# Designing a minibinder against a Prauserella repeat protein

The target was a putative repeat protein of the TIGR04042 family from Prauserella, possibly a single domain of it.

Target sequence: MPEVYFHVRWPDGVSRRFYSPSTVIEEHLRTGGRYRIGDFLERTRAALVVASERVAAVHGFPCGRAAATVVALDDLATDLPADAAVLVERFDR

Starting binder, 63 residues: DNSSEEIKRRLKAILGEMQRETVRISRKALRSTSSKRVKRLIRRIFIIIMEFLGDLFDIVENQ

Folding the sequences together gives this model.
């Protein structure tokens, strides 16, 4: 499956680009979807775990870039209140 | 060319080992501090290293 990038508008109005090693992320997030931060993190973690497991099956170790995406999302979410929401703007390849 | 494929296999094994060690060391470093500022720095370093290893892996795959 091809890698994909997803663009997310954070509550501060800044749009950020994140990497996924596969299009599985598009099964968990919708273009134009608005998600509370906790729900967003659950969805993205679920998708990136699946994607990383597929990479590991092919190459013998998990996807390092997928691990970096998870950490980046967690870092950016650290100071957000529980009711904060993000907007999924688009996917590109 | 069998030597080219052997080199590729060896490089991928090294990259996998580096990835595993980066995870192990980062976990240890995060457990060794209670400072939010230091934890943020450790996470930023982790992101940089894992993205670098991913770029190298892509280069090796395309040889």
């Amino acid at each position: 499956m091809p890698e994909v990038y997803f663009h997310v508008r954070w509550p501060d109005g800044v749009s950020r680009r994140f990497y996924s090693p596969s299009t599985v992320i598009e099964e968990h997030l919708r273009t134009g979807g608005r998600y509370r931060i906790g729900d967003f993190l659950e969805r993205t973690r679920a998708a990136l775990v699946v994607a990383s497991e597929r990479v590991a099956a092919v190459h013998g170790f998990p996807c390092g870039r997928a691990a970096a995406t998870v950490v980046a999302l967690d870092d950016l979410a650290t100071d957000l209140p529980a009711d904060a929401a993000v907007l999924v703007e688009r996917f590109d390849r | 060319d069998n030597s080219s494929e052997e080199i590729k296999r060896r490089l991928k094994a090294i990259l996998g080992e580096m990835q595993r060690e980066t995870v192990r060391i980062s976990r240890k470093a995060l457990r060794s501090t209670s400072s939010k500022r230091v934890k943020r720095l450790i996470r930023r370093i982790f992101i940089i290293i894992m993205e670098f290893l991913g770029d190298l892996f892509d280069i090796v795959e395309n040889q």

The site comprised a target helix, running through Gly64, Arg65, Ala67, Ala68, Val71 and Ala72 to Asp74 and Asp75, and loop residues including Phe61 and Asp79. The binder met it mainly with helix 2, while helix 1 lay near the Phe61 loop. All structures and binding outcomes here were computed, not measured. Each design was made from the best so far, called the working design, and compared with it; replacements always refer to the binder.

## The nonpolar patch and the Phe61 loop

The first design combined I47T and F57H. Binder Ile47 had packed against target Ala68, Val71 and Ala72, and binder Phe57 against target His59 and Phe61. Predicted affinity fell, and no reliable binding arrangement emerged. Both replacements put polar groups into greasy contacts, a plausible cost that could not be assigned to either alone.

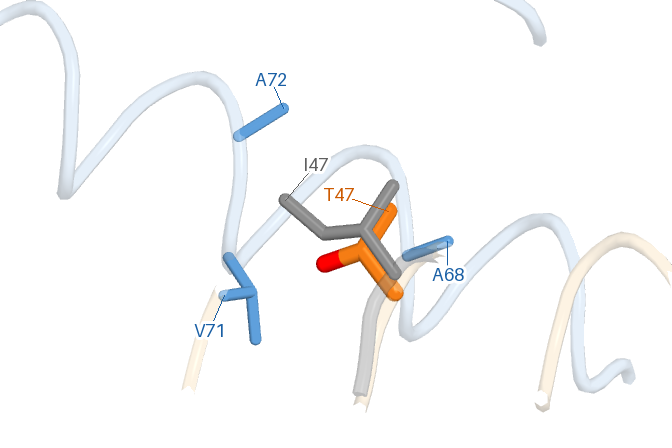
I47T laid onto the earlier pose beside target Ala68, Val71 and Ala72, with the old side chain gray, the new one orange and target residues blue. Only one of the repeated predictions is pictured each time, with dashes for its possible hydrogen bonds; the text goes by what most predictions agree on, which may be fewer bonds.

G16A and F57I came next. Binder Gly16 had only grazed target Phe61, on which binder Phe57 rested. The pair was predicted to destabilize the complex greatly, leaving the binder's placement uncertain. The contacts offered no clear explanation.

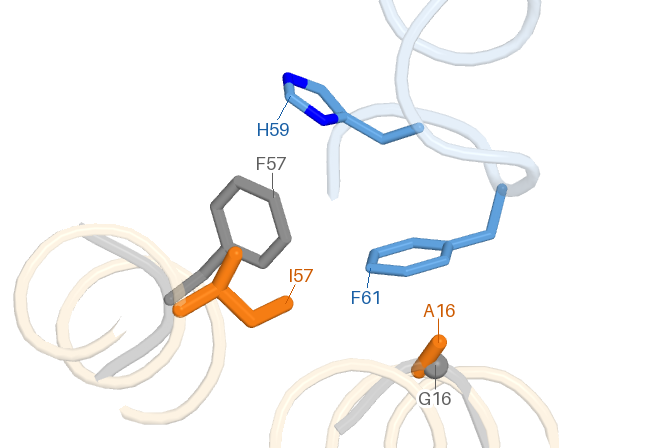
F57I and G16A laid onto the earlier pose, with target His59 and Phe61.

F57I was then paired with R43K, which replaced a binder arginine lying against target Val71. Predicted affinity rose, and both replacements entered the working design. Lys43 packed on target Val71 and Asp75, while Ile57 kept the contact with Phe61 but not His59. Lysine may have fitted better where the nonpolar surface met the acidic one, though its contribution was not isolated. Isoleucine at 57 was evidently acceptable in this company.

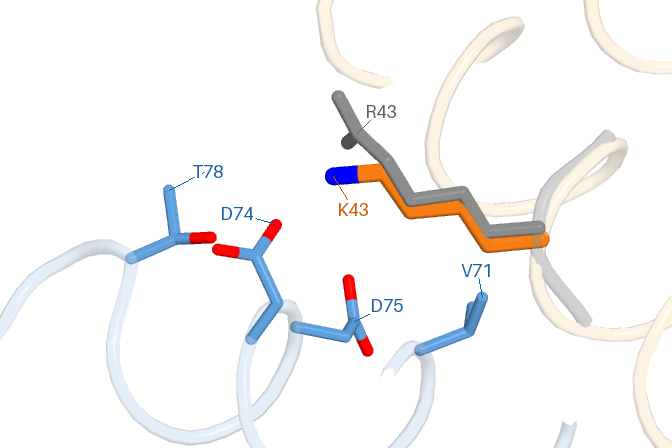
R43K beside target Val71, Asp74, Asp75 and Thr78.

K12D and I57R changed two binder residues that both packed on target Phe61. Predicted affinity dropped sharply, and the model could not settle on a pose. Aspartate lacks lysine's long hydrocarbon stem, and arginine puts a charge where isoleucine offered a compact nonpolar surface, so either could have spoiled the packing around the ring.

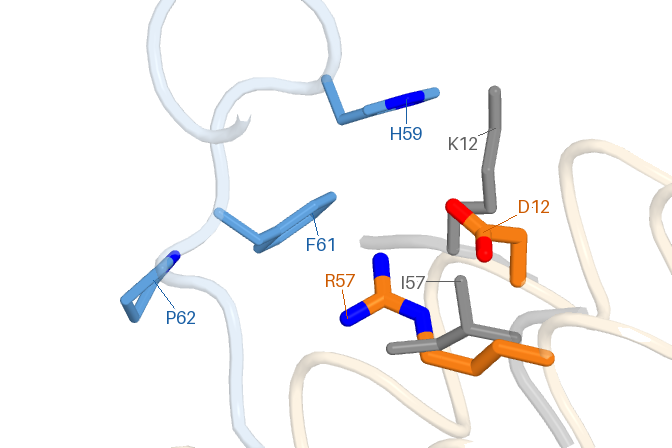
I57R and K12D with target His59, Phe61 and Pro62.

## Along the target helix

G54S added a small side chain where binder Gly54 had scarcely reached target Arg65. It was predicted to stabilize the complex and was carried forward. Ser54 packed on Arg65 and hydrogen-bonded to its backbone, probably making use of space that glycine had left empty. Elsewhere, binder Gln19 lost its hydrogen bonds to the backbone of target Pro62 and Gly64, and binder Asp58 no longer lay close to the like charge of target Glu3, so the gain may not have been purely local.

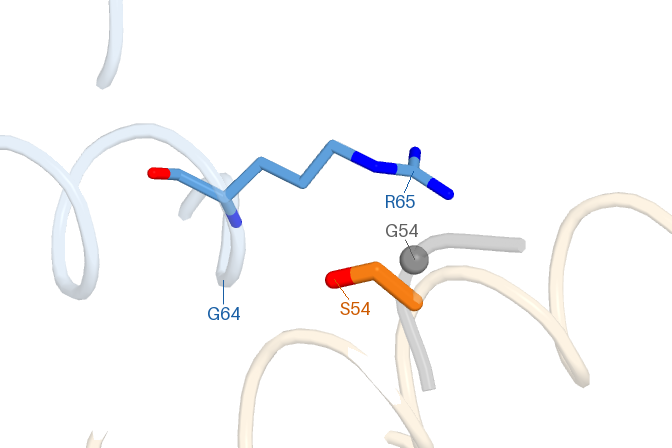
G54S beside target Gly64 and Arg65.

The next design carried S4K and F46Y. Binder Ser4 had no lasting contact with the target, whereas Phe46 lay on target Ala67 and Val71. Predicted affinity fell. Lys4 also stayed off the interface, and Tyr46 kept the same partners, so the contacts did not explain the decline. A hydroxyl may have been unwelcome on this nonpolar patch, but an indirect effect of Lys4 remained possible.

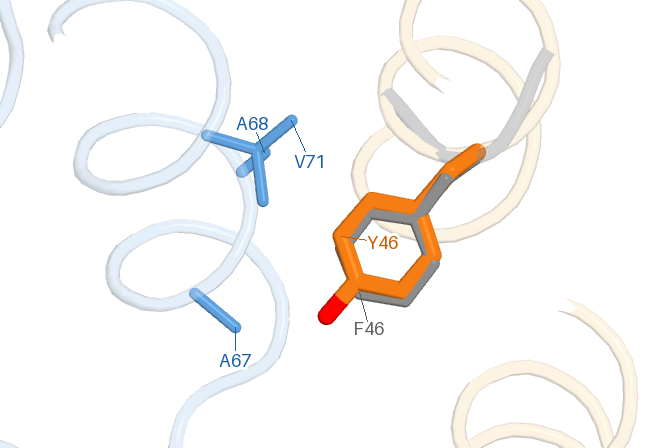
F46Y with target Ala67, Ala68 and Val71.

R44K and E51D each preserved a charge while shortening a side chain. Binder Arg44 had formed a salt bridge with target Asp75, and Glu51 had brushed target Arg65 and Ala68. Together they were predicted to destabilize the complex. Lys44 made only marginal contact with Asp75, and Asp51 remained as peripheral as the glutamate. The lost salt bridge was the likelier cause: equal charge does not guarantee equal reach or geometry.

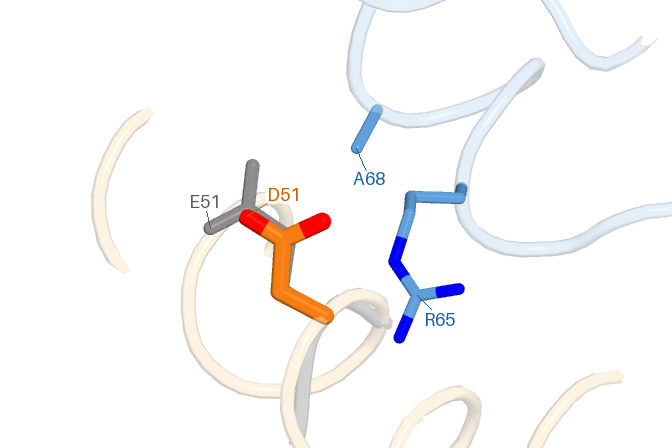
E51D beside target Arg65 and Ala68.

K43L, made alone, replaced the binder lysine that packed on target Val71. Predicted affinity fell steeply, with no dependable pose. Although leucine suits a valine neighbor, this position also bordered target Asp74 and Asp75. It probably needed both a hydrocarbon stem and a positive tip, which lysine and arginine supply.

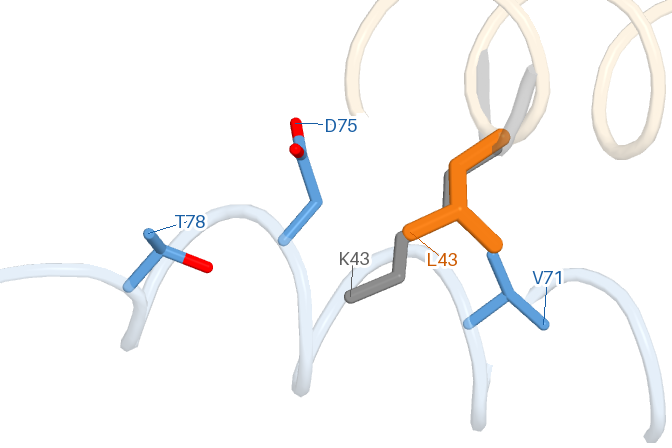
K43L laid onto the earlier pose, with target Val71, Asp75 and Thr78.

## Around Phe61 and Gly64

I57S exchanged the binder isoleucine resting on target Phe61 for a small polar residue. Predicted affinity declined. Ser57 made no persistent contact with the target, suggesting that this position needed enough nonpolar bulk to reach the ring.

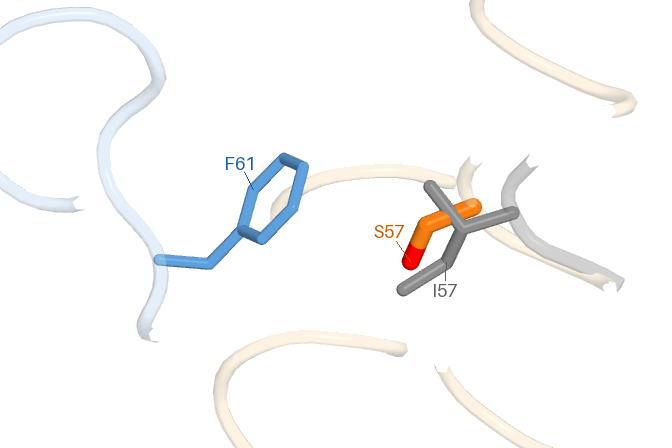
I57S beside target Phe61.

M50Y altered the binder methionine that lay over target Gly64. This single replacement was predicted to destabilize the complex severely, and no trustworthy pose was found. A glycine leaves a shallow hollow on a helix surface, and flexible, unbranched methionine probably followed its shape in a way that a rigid ring could not.

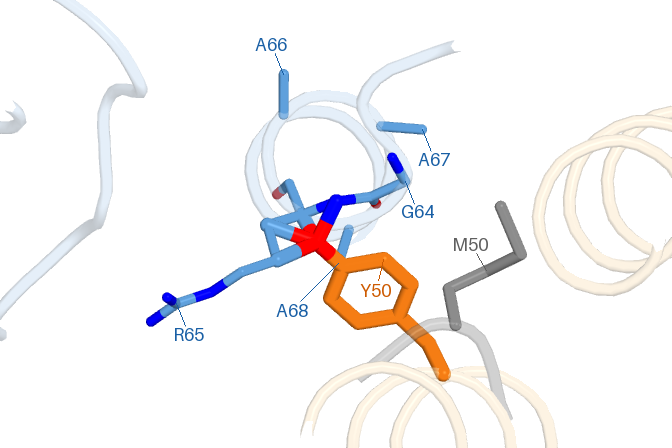
M50Y with target residues Gly64 through Ala68.

G16D and E51I changed two lightly engaged binder positions, Gly16 near target Phe61 and Glu51 near target Arg65 and Ala68. There was a large fall in predicted affinity, and the binding mode was unresolved. An acid beside the aromatic ring may have been costly, or isoleucine's branch near the backbone may have fitted poorly; the design could not distinguish these possibilities.

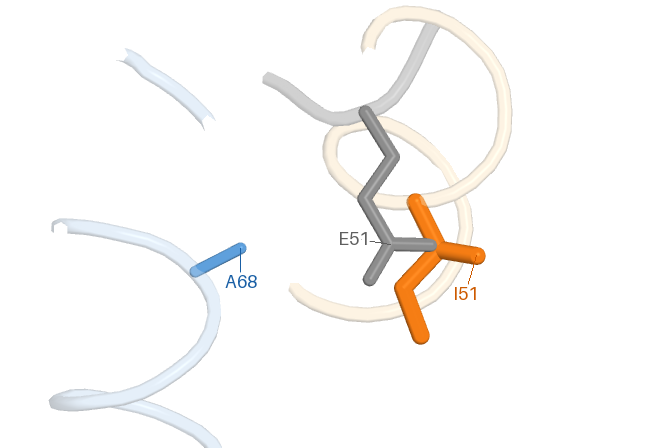
E51I beside target Ala68.

G16I was tested alone at the same binder glycine on the fringe of target Phe61. Predicted affinity was essentially unchanged, and the working design kept glycine. Ile16 did pack on Phe61, showing that an added contact need not bring a gain. Because this larger residue was accommodated, simple crowding seemed an unlikely explanation for the earlier result with G16A.

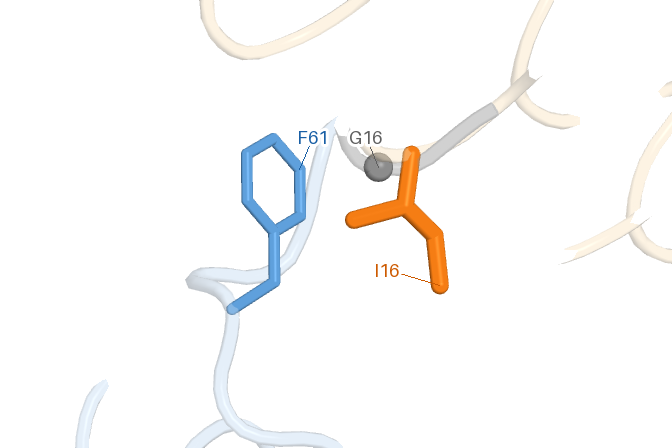
G16I beside target Phe61.

M50Q was combined with E51D, changing the binder's contact with target Gly64 and its slight one with Arg65 and Ala68. Predicted affinity fell a long way, and the binder could not be placed reliably. Glutamine resembles methionine in length, but its amide would be costly to bury without hydrogen-bond partners. Asp51, present in an earlier design that also lost ground, may have contributed.

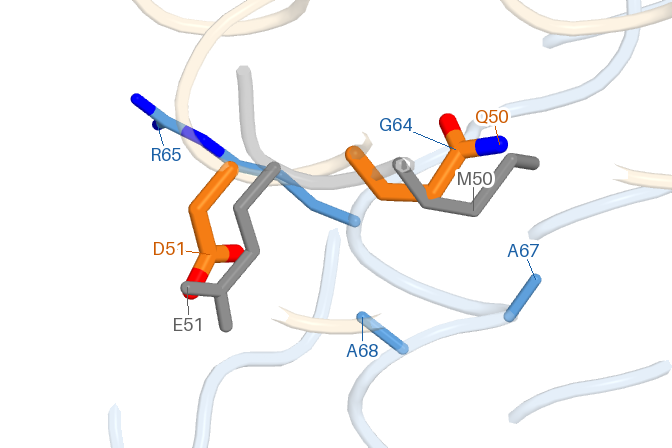
M50Q and E51D with target Gly64, Arg65, Ala67 and Ala68.

## The charged ends and the center of the helix

R40K and D55N addressed salt bridges at opposite ends of the site: binder Arg40 with target Asp75 and Asp79, and binder Asp55 with target Arg65. Predicted affinity held about level, and neither was adopted. Lys40 kept both salt bridges and hydrogen-bonded to the Asp75 backbone, while Asn55 hydrogen-bonded to Arg65. Each apparently preserved enough of the original polar pairing.

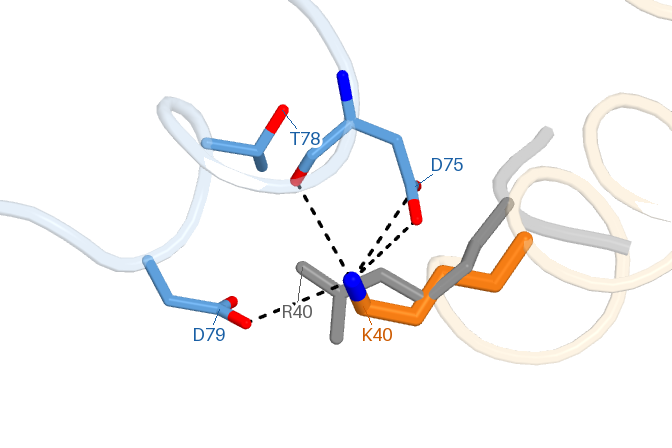
R40K with target Asp75, Thr78 and Asp79.

R20Q and E51L followed. Binder Arg20 had just touched target Gly60 and Phe61, and Glu51 had skimmed target Arg65 and Ala68. The pair was predicted to stabilize the complex and joined the working design. Gln20 remained marginal, now also near target Pro62, whereas Leu51 packed on Arg65 and Ala68. Leucine probably covered the alanine and the arginine's hydrocarbon stem, although it was never tested alone. The earlier design containing Ile51 cautioned against assuming that any nonpolar residue would serve.

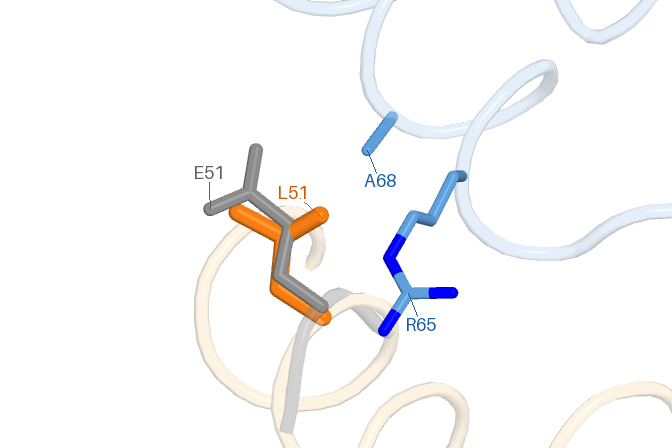
E51L beside target Arg65 and Ala68.

M50W and L51R replaced adjacent binder residues packed on target Gly64 and on Arg65 and Ala68, respectively. Predicted affinity plunged, and no convincing pose remained. Tryptophan may have been too bulky for the hollow at Gly64, and Arg51 would have brought a like charge toward target Arg65.

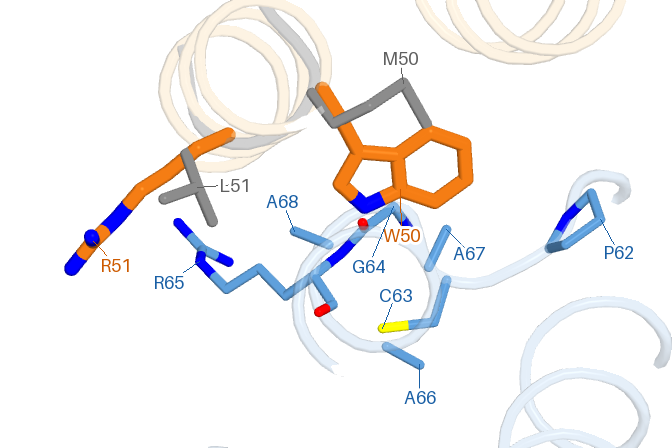
M50W and L51R laid onto the earlier pose, with target residues Pro62 through Ala68.

Another design joined R40E with M50L. Binder Arg40 had paired with target Asp75 and Asp79, while Met50 still covered target Gly64. These replacements were predicted to destabilize the complex greatly, and the pose was again uncertain. Glutamate would have turned attraction to two aspartates into repulsion. Branched leucine may also have fitted poorly, but its effect could not be separated from the charge reversal.

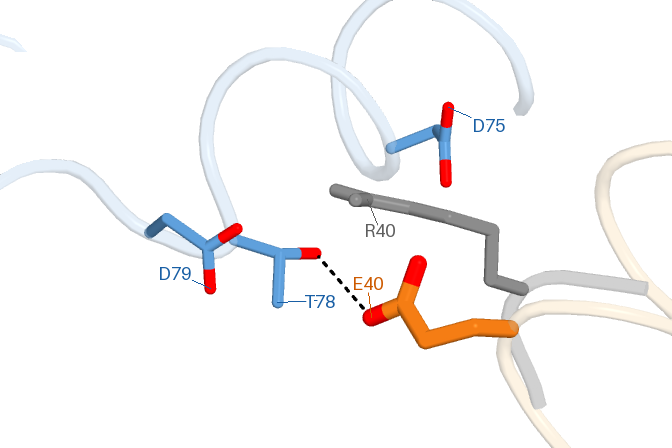
R40E with target Asp75, Thr78 and Asp79.

## What the target wants from a binder

The best design overall carried R20Q, R43K, E51L, G54S and F57I. Its predicted affinity was far above that of the starting binder, and its interface was modelled with confidence.

Final sequence: DNSSEEIKRRLKAILGEMQQETVRISRKALRSTSSKRVKRLIKRIFIIIMLFLSDLIDIVENQ

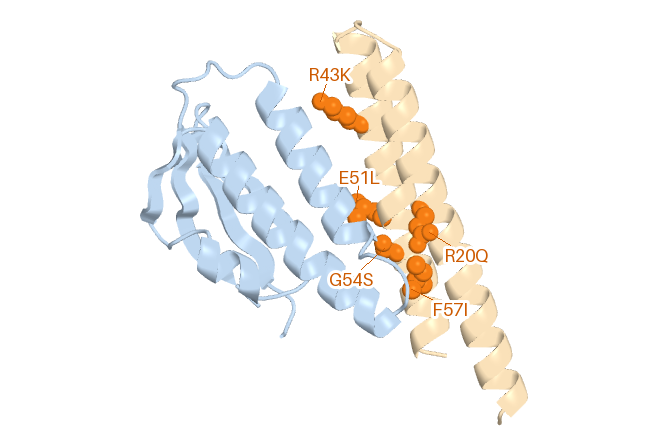
The whole final complex, with the target pale blue, the binder pale orange and side chains that differ from the start as orange spheres.

The predictions favored a nonpolar center on binder helix 2: Phe46 and Ile47 against target Ala67, Ala68, Val71 and Ala72, Met50 over Gly64, and Leu51 on Arg65 and Ala68. Every design that replaced Met50 fared much worse in the models, though only tyrosine was tested alone. Target Phe61 was best served by nonpolar packing, supplied by binder Ile57 and the stem of Lys12.

Around that center, the predictions favored complementary polar groups. Binder Lys36, Arg40 and Lys43 formed salt bridges with the target's Asp74, Asp75 and Asp79 cluster, and arginine appeared preferable to lysine at binder position 44. At target Arg65, binder Ser54 hydrogen-bonded to the backbone while Asp55 and Asp58 paired with the charge.

The modelled outcomes argued against a large ring at binder position 50, a small polar residue at 57 and leucine in place of the positive residue at 43. Less directly, they discouraged polar groups on the nonpolar patch, acids near Phe61, and like charges facing either Arg65 or the aspartates.